Engineer: The target is a dodecin domain-containing protein from Halobacteria, with this sequence: MTVHKEVTITATSPESWEEAALSAVERTESSVEHIQWAVVQDQSIQLGSPEEPQFRTKVKIGFEVEE

The starting minibinder is: SALDELDALFQKILRVVKGHKEAEEQLKLFFKKVFKYAKKNIDSPEAMKKAHQALVTFKLNYRIKERNGGKRPMIVTFEGETFIVN

Folding the sequences together gives this model.
């Protein structure tokens, strides 16, 4: 009896795509429990705002829901 | 070069999983497949991006496994092949 939901979240980091991905997962952990997997769907560079270029990572995060 | 960047990222992830023998073994097999794919598609920016994203996905799922206390298998796929870390 396992039902999952997925959310897609984009986060940025001045450091790396990896740090941006982790940030997205950590932020999602504040709203959901039992994150089970994550898939990097896209990596890009955000320019112009903020001034400093940012690594931008889009992640699809899967988590368990309780019935 | 793009291949050197992939190798550098692999080395960073190898340090992250150091001490977990199964994770080290699966990472090496995973990287072998990713690196072969990247070399075969060296002229494709999309393929190089896909290769980089695959490595970041591996690292991310290992971190999730750590946060879950290591109790559940980690599963990642690349180009139709499945890699499992218990």
């Amino acid at each position: 009896m396992t039902v999952h939901k997925e959310v897609t979240i984009t986060a940025t980091s001045p450091e790396s795509w990896e740090e941006a991905a982790l940030s997205a997962v950590e932020r999602t952990e504040s709203s959901v429990e039992h994150i089970q997997w994550a898939v990097v769907q896209d990596q890009s560079i955000q320019l112009g705002s903020p001034e400093e270029p940012q690594f931008r990572t889009k992640v699809k995060i899967g988590f368990e829901v309780e019935e | 070069s793009a291949l050197d960047e992939l190798d550098a990222l692999f080395q960073k992830i190898l340090r992250v999983v150091k001490g977990h023998k199964e994770a080290e073994e699966q990472l090496k097999l995973f990287f072998k497949k990713v690196f072969k794919y990247a070399k075969k598609n060296i002229d494709s920016p999309e393929a190089m991006k896909k290769a980089h994203q695959a490595l970041v996905t591996f690292k991310l799922n290992y971190r999730i496994k750590e946060r879950n206390g290591g109790k559940r298998p980690m599963i990642v796929t690349f180009e139709g092949e499945t890699f499992i870390v218990n």

Analyst: All the structures and effects discussed here are predictions from a structural model, plausible but untested by experiment.

Engineer: The first trial is Leu9Arg, in the binder's first helix. How does it fare?

Analyst: It ranks worse than the start. Leu9 rests against the target's Glu18. Arginine could in principle pair with that glutamate, but the variant cannot be placed reliably on the target, so its contacts are unknown.

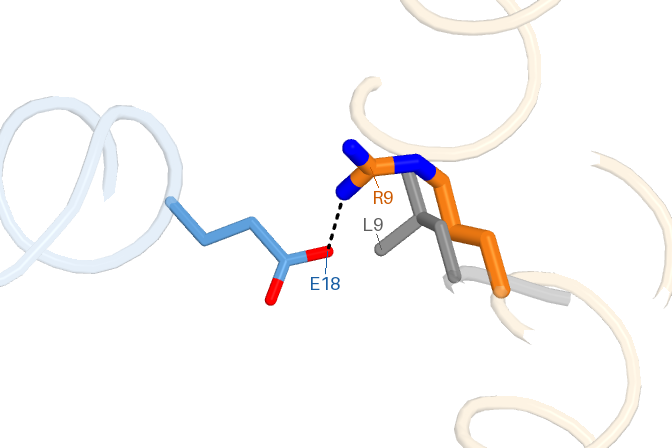
Leu9Arg beside target Glu18, with the old side chain in gray, the new one in orange and the target in blue. Dashes in these pictures mark polar contacts in a single prediction; the text goes by what most predictions agree on, which may be fewer bonds.

Engineer: What about Thr57Tyr, in the third helix?

Analyst: Predicted affinity is far lower. Thr57 hydrogen-bonds to the backbone of target Val40, in a strand. The tyrosine's position is uncertain, but such a large ring probably cannot fit where a short side chain reaches the backbone.

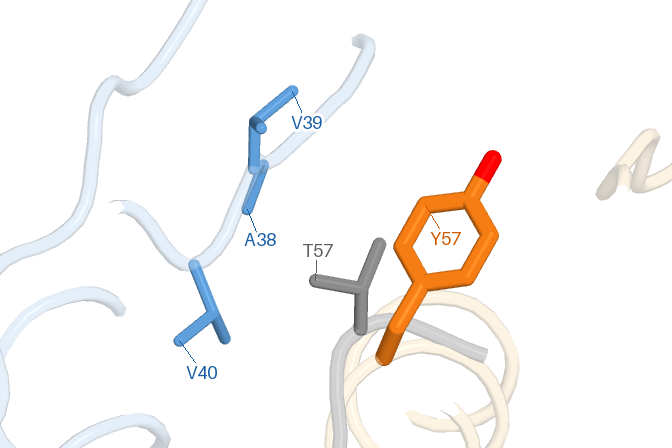
Thr57Tyr with target Ala38, Val39 and Val40.

Engineer: And Ile64Leu, further along that helix?

Analyst: That swap is expected to reduce affinity. Ile64 lies against target Ile35, Trp37 and Ala38, and no dependable arrangement emerges for leucine. Both side chains are hydrophobic and equal in size, so the position of the branch may matter.

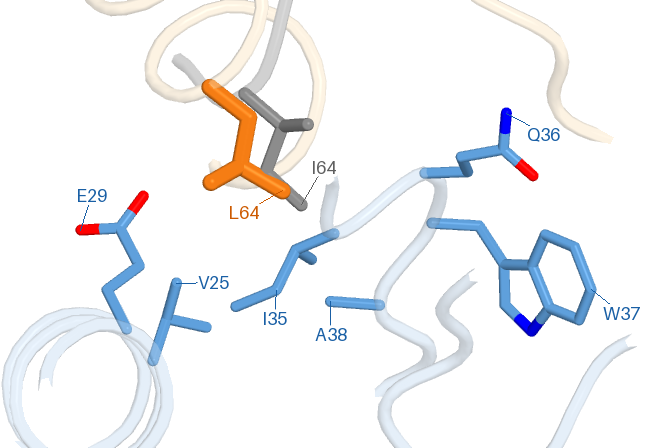
Ile64Leu among target residues including Ile35, Trp37 and Ala38.

Engineer: What does Gln53Val do, also in the third helix?

Analyst: It ranks far worse. Gln53 touches target Val40, Asp42 and Gln43, and hydrogen-bonds to the backbone of Gln43. The variant's contacts are unresolved, but valine may be too short to span this stretch of strand, and it suits a helix less well.

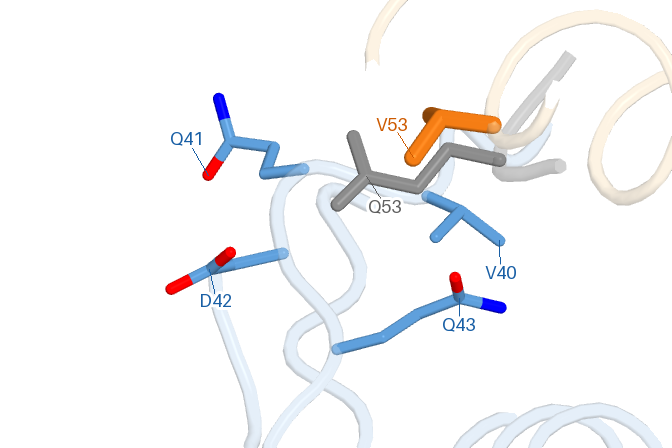
Gln53Val with target Val40 through Gln43.

Engineer: How about Asn61Phe, two turns along?

Analyst: It is predicted to be very harmful. Asn61 hydrogen-bonds to the backbone of target Ala38. The model gives no trustworthy placement for the variant, but phenylalanine's side chain cannot make that bond and may crowd the strand.

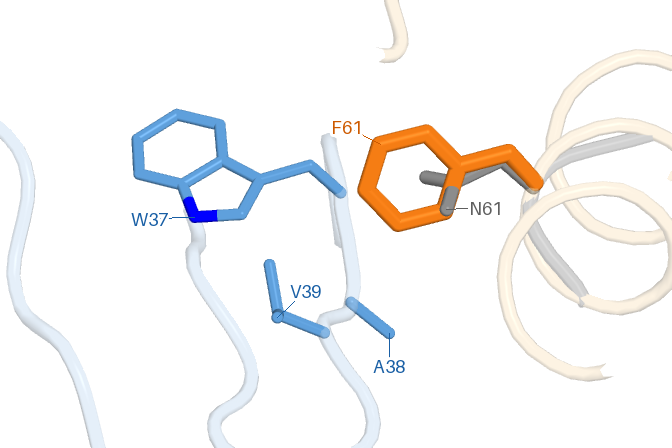
Asn61Phe laid onto the earlier design's pose, with target Trp37, Ala38 and Val39.

Engineer: Back in the first helix, what happens with Leu9Gln?

Analyst: Predicted affinity is lower, and how the variant sits is unclear. With arginine also ranking worse, the inference is that this position prefers a nonpolar group against the carbon stem of target Glu18.

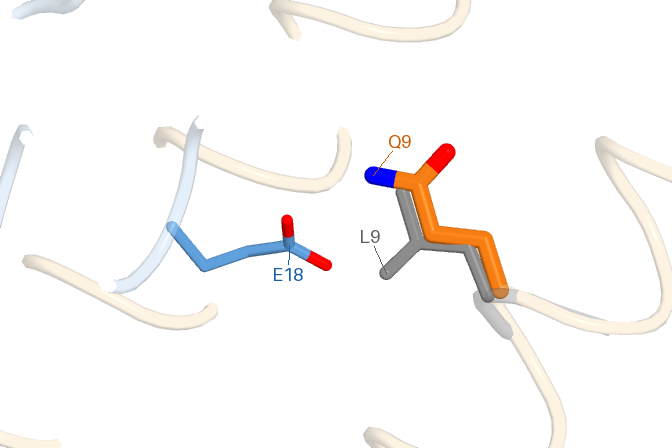
Leu9Gln superimposed on the earlier design's pose, beside target Glu18.

Engineer: And Lys49Arg, in the third helix?

Analyst: It ranks worse, so the starting design remains the current lead. Lys49 forms a salt bridge with target Asp42 and a hydrogen bond to the backbone of target Gln43. Arginine's contacts cannot be assigned, but it keeps the charge, so lysine's compact tip may be the better fit.

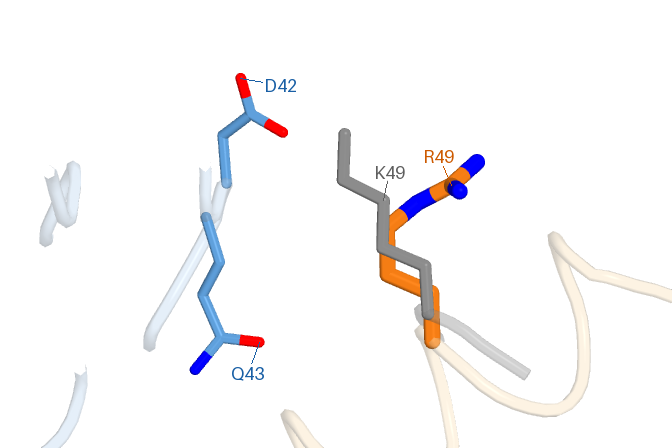
Lys49Arg with target Asp42 and Gln43.

Engineer: What comes of Arg63His, in the same helix?

Analyst: The modelled interface improves, and this becomes the current lead. Histidine leans on Leu22 in the target's helix, as arginine does, while binder Arg67 loses its salt bridge with target Glu26. These contacts do not explain the gain.

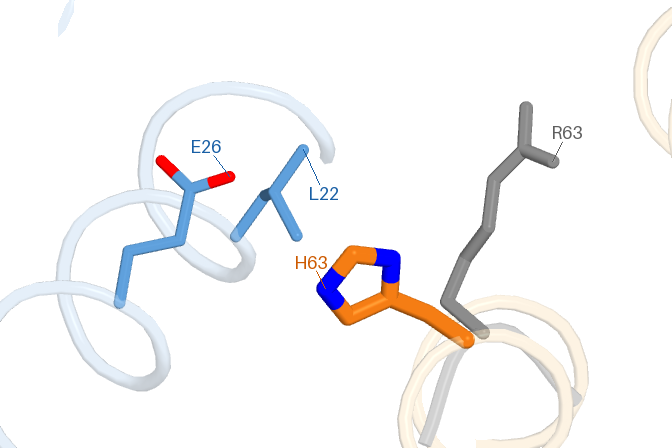
Arg63His with target Leu22 and Glu26.

Engineer: On that background, how does Gln53Met do?

Analyst: It is expected to enhance affinity and is carried forward. Methionine gives up the backbone hydrogen bond but keeps contact with target Val40, Asp42 and Gln43, and adds Gln41. Taken with the valine result, this suggests that a long, flexible side chain matters more than the bond. A salt bridge from binder Arg72 to target Glu64, seen in the starting design, also reappears.

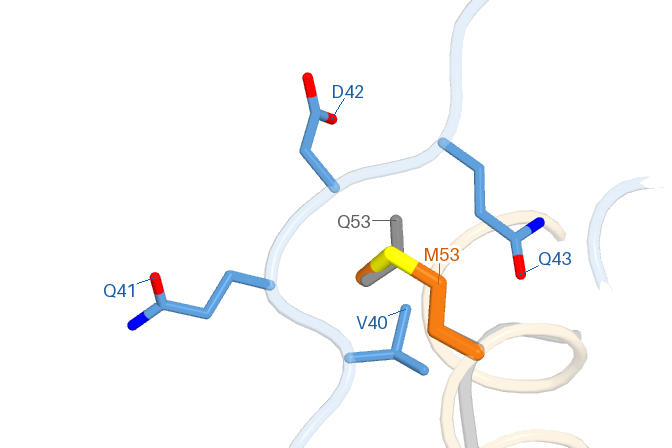
Gln53Met with target Val40 through Gln43.

Engineer: What about Val56Thr, one turn on?

Analyst: The modelled interface deteriorates relative to the current lead. Both side chains touch target Glu18 and Val40, and their shapes are alike. Threonine replaces a methyl with a hydroxyl, which is probably costly to shield from water here.

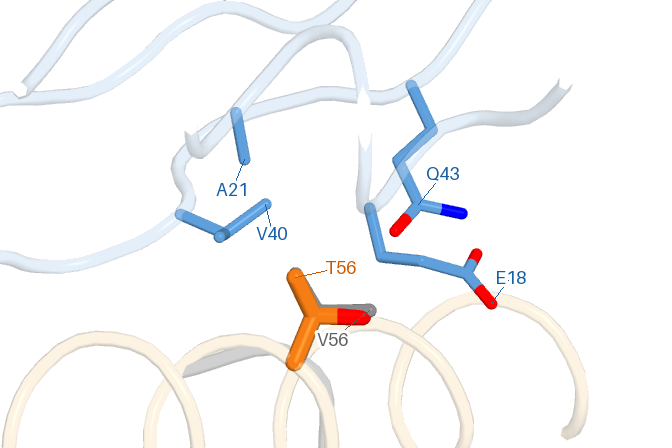
Val56Thr with target Glu18, Ala21, Val40 and Gln43.

Engineer: How does Leu9Val compare?

Analyst: It ranks worse. Leucine only grazes target Glu18 in the current lead, and so does valine, leaving no clear cause at the interface. Valine's weaker preference for helices might contribute.

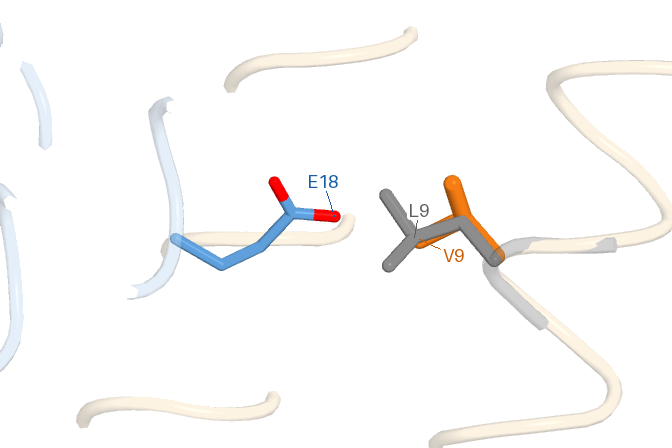
Leu9Val beside target Glu18.

Engineer: And Arg67Lys, toward the end of the third helix?

Analyst: Predicted affinity is higher, so the swap joins the current lead. Arg67 has a salt bridge with target Glu29, whereas lysine hardly reaches that residue, and binder His63 gains a hydrogen bond to it. The smaller side chain may leave the glutamate free for histidine.

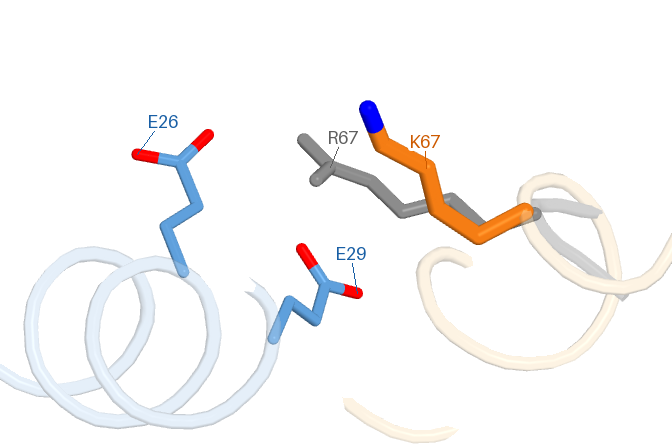
Arg67Lys with target Glu26 and Glu29.

Engineer: What is the effect of Lys59Leu, in the middle of that helix?

Analyst: It is predicted to be helpful and is kept. Lys59 makes only glancing contact with target Glu18 and Glu19, while leucine settles against target Leu22. Binder Lys12 also gains a salt bridge with Glu19. The hydrophobic contact and the new charge pair could both contribute.

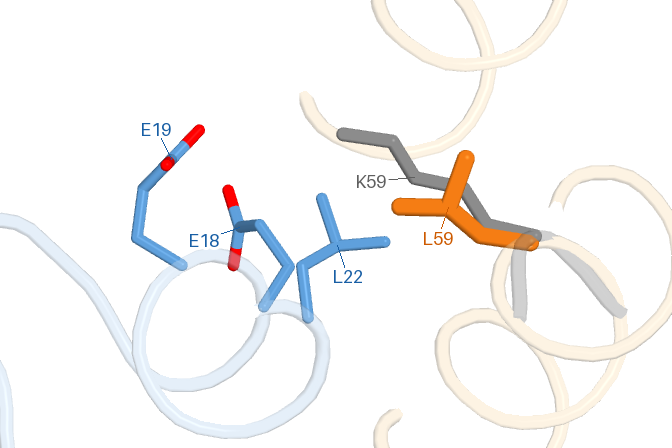
Lys59Leu with target Glu18, Glu19 and Leu22.

Engineer: How does Ile64Gln fare?

Analyst: Predicted affinity is far lower. In the current lead, Ile64 nestles among target Val25, Ile35, Gln36, Trp37 and Ala38, and glutamine retains only Ile35. Target Glu29 also trades its hydrogen bond with binder His63 for a salt bridge with binder Lys67. A polar amide seems poorly suited to this largely hydrophobic patch between helix and strand.

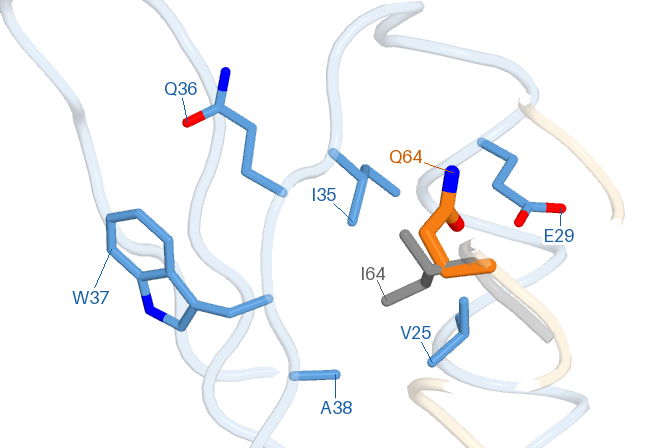
Ile64Gln with target Val25, Glu29 and Ile35 through Ala38.

Engineer: What does Leu9Val do now that the binder carries Lys67 and Leu59?

Analyst: Here it is predicted to be harmless, but it brings no gain and Leu9 stays. Leucine's contact with target Glu18 becomes marginal with valine, and binder Lys12 loses its salt bridge with target Glu19. The contacts do not show why this costs so little, but the swap's effect appears to depend on its background.

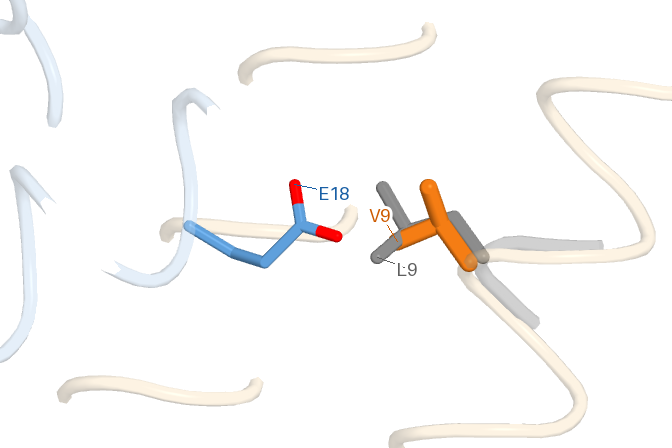
Leu9Val next to target Glu18.

Engineer: And His63Thr?

Analyst: Predicted affinity is about the same, and the current lead keeps histidine. His63 touches target Leu22 and Glu26 and hydrogen-bonds to Glu29. Threonine retains only Leu22, but binder Lys67 gains a salt bridge with Glu29, which may compensate.

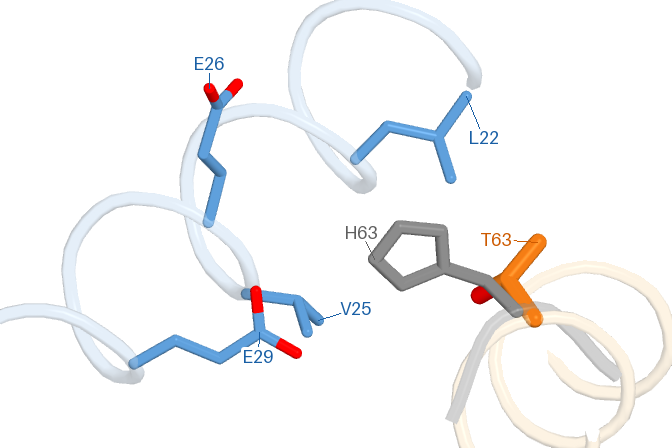
His63Thr with target Leu22, Val25, Glu26 and Glu29.

Engineer: What about Asn68Arg, also in the third helix?

Analyst: It ranks about level and is not adopted. Both side chains hydrogen-bond to the backbone of Ile35 in a target loop, so the extra length and charge seem to add little.

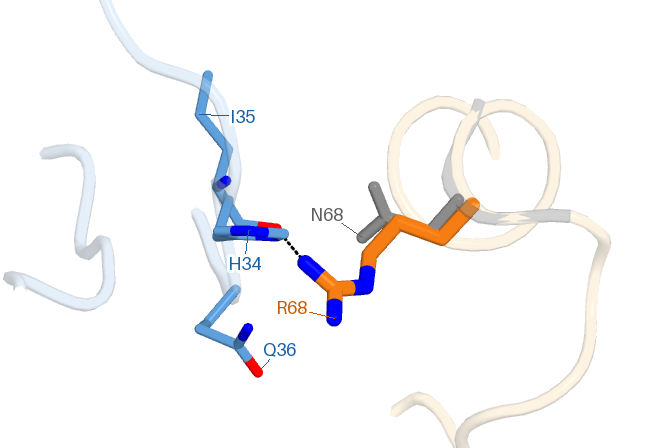
Asn68Arg with target His34, Ile35 and Gln36.

Engineer: Which design is best overall?

Analyst: The one combining Gln53Met, Lys59Leu, Arg63His and Arg67Lys. It ranks far better than the start, and its interface is predicted with confidence. Its sequence is: SALDELDALFQKILRVVKGHKEAEEQLKLFFKKVFKYAKKNIDSPEAMKKAHMALVTFLLNYHIKEKNGGKRPMIVTFEGETFIVN

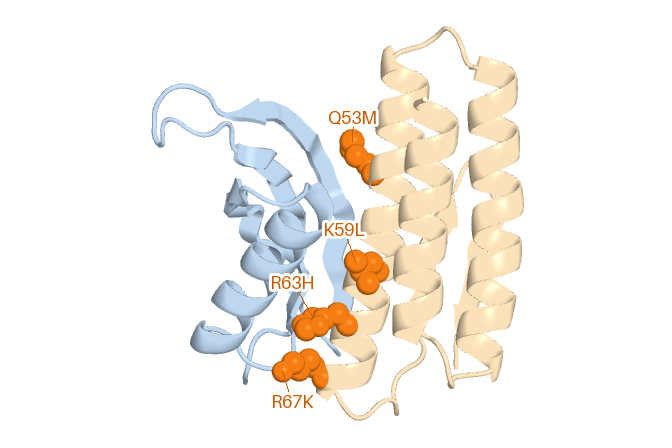
The whole final complex, with the target in pale blue, the binder in pale orange and side chains that differ from the start as orange spheres.

Engineer: So what does this target want from a binder?

Analyst: The predictions favor a helix, here the binder's third, lying along both a strand and a helix of the target. Facing the strand, they favor short polar side chains that bond to its backbone: binder Thr57 to target Val40, and binder Asn61 to target Ala38. At one end, binder position 49 prefers lysine to arginine beside target Asp42. At the other, position 68 accepts asparagine or arginine for the bond to target Ile35.

Much of the remaining modelled interface rests on nonpolar side chains. Binder Met53 stretches along the strand, Val56 meets target Glu18 and Val40, Leu59 covers target Leu22, and Ile64 fits between target Val25 and the strand. Binder Leu60 sits against target Ala21, Leu22, Val25, Ala38 and Val59, though no trial tests it.

Around the target helix's glutamates, the predictions favor leucine at binder position 9, with valine tolerated in one background, and histidine or threonine at 63. Binder Lys12 pairs with target Glu18 and Glu19, yet positive charge alone is a poor guide on this acidic surface, since arginine ranks below an alternative at binder positions 9, 49, 63 and 67. The predictions argue most strongly against aromatic rings at 57 and 61, valine at 53 and glutamine at 64, and also disfavor polar replacements at 9 and 56 and leucine at 64.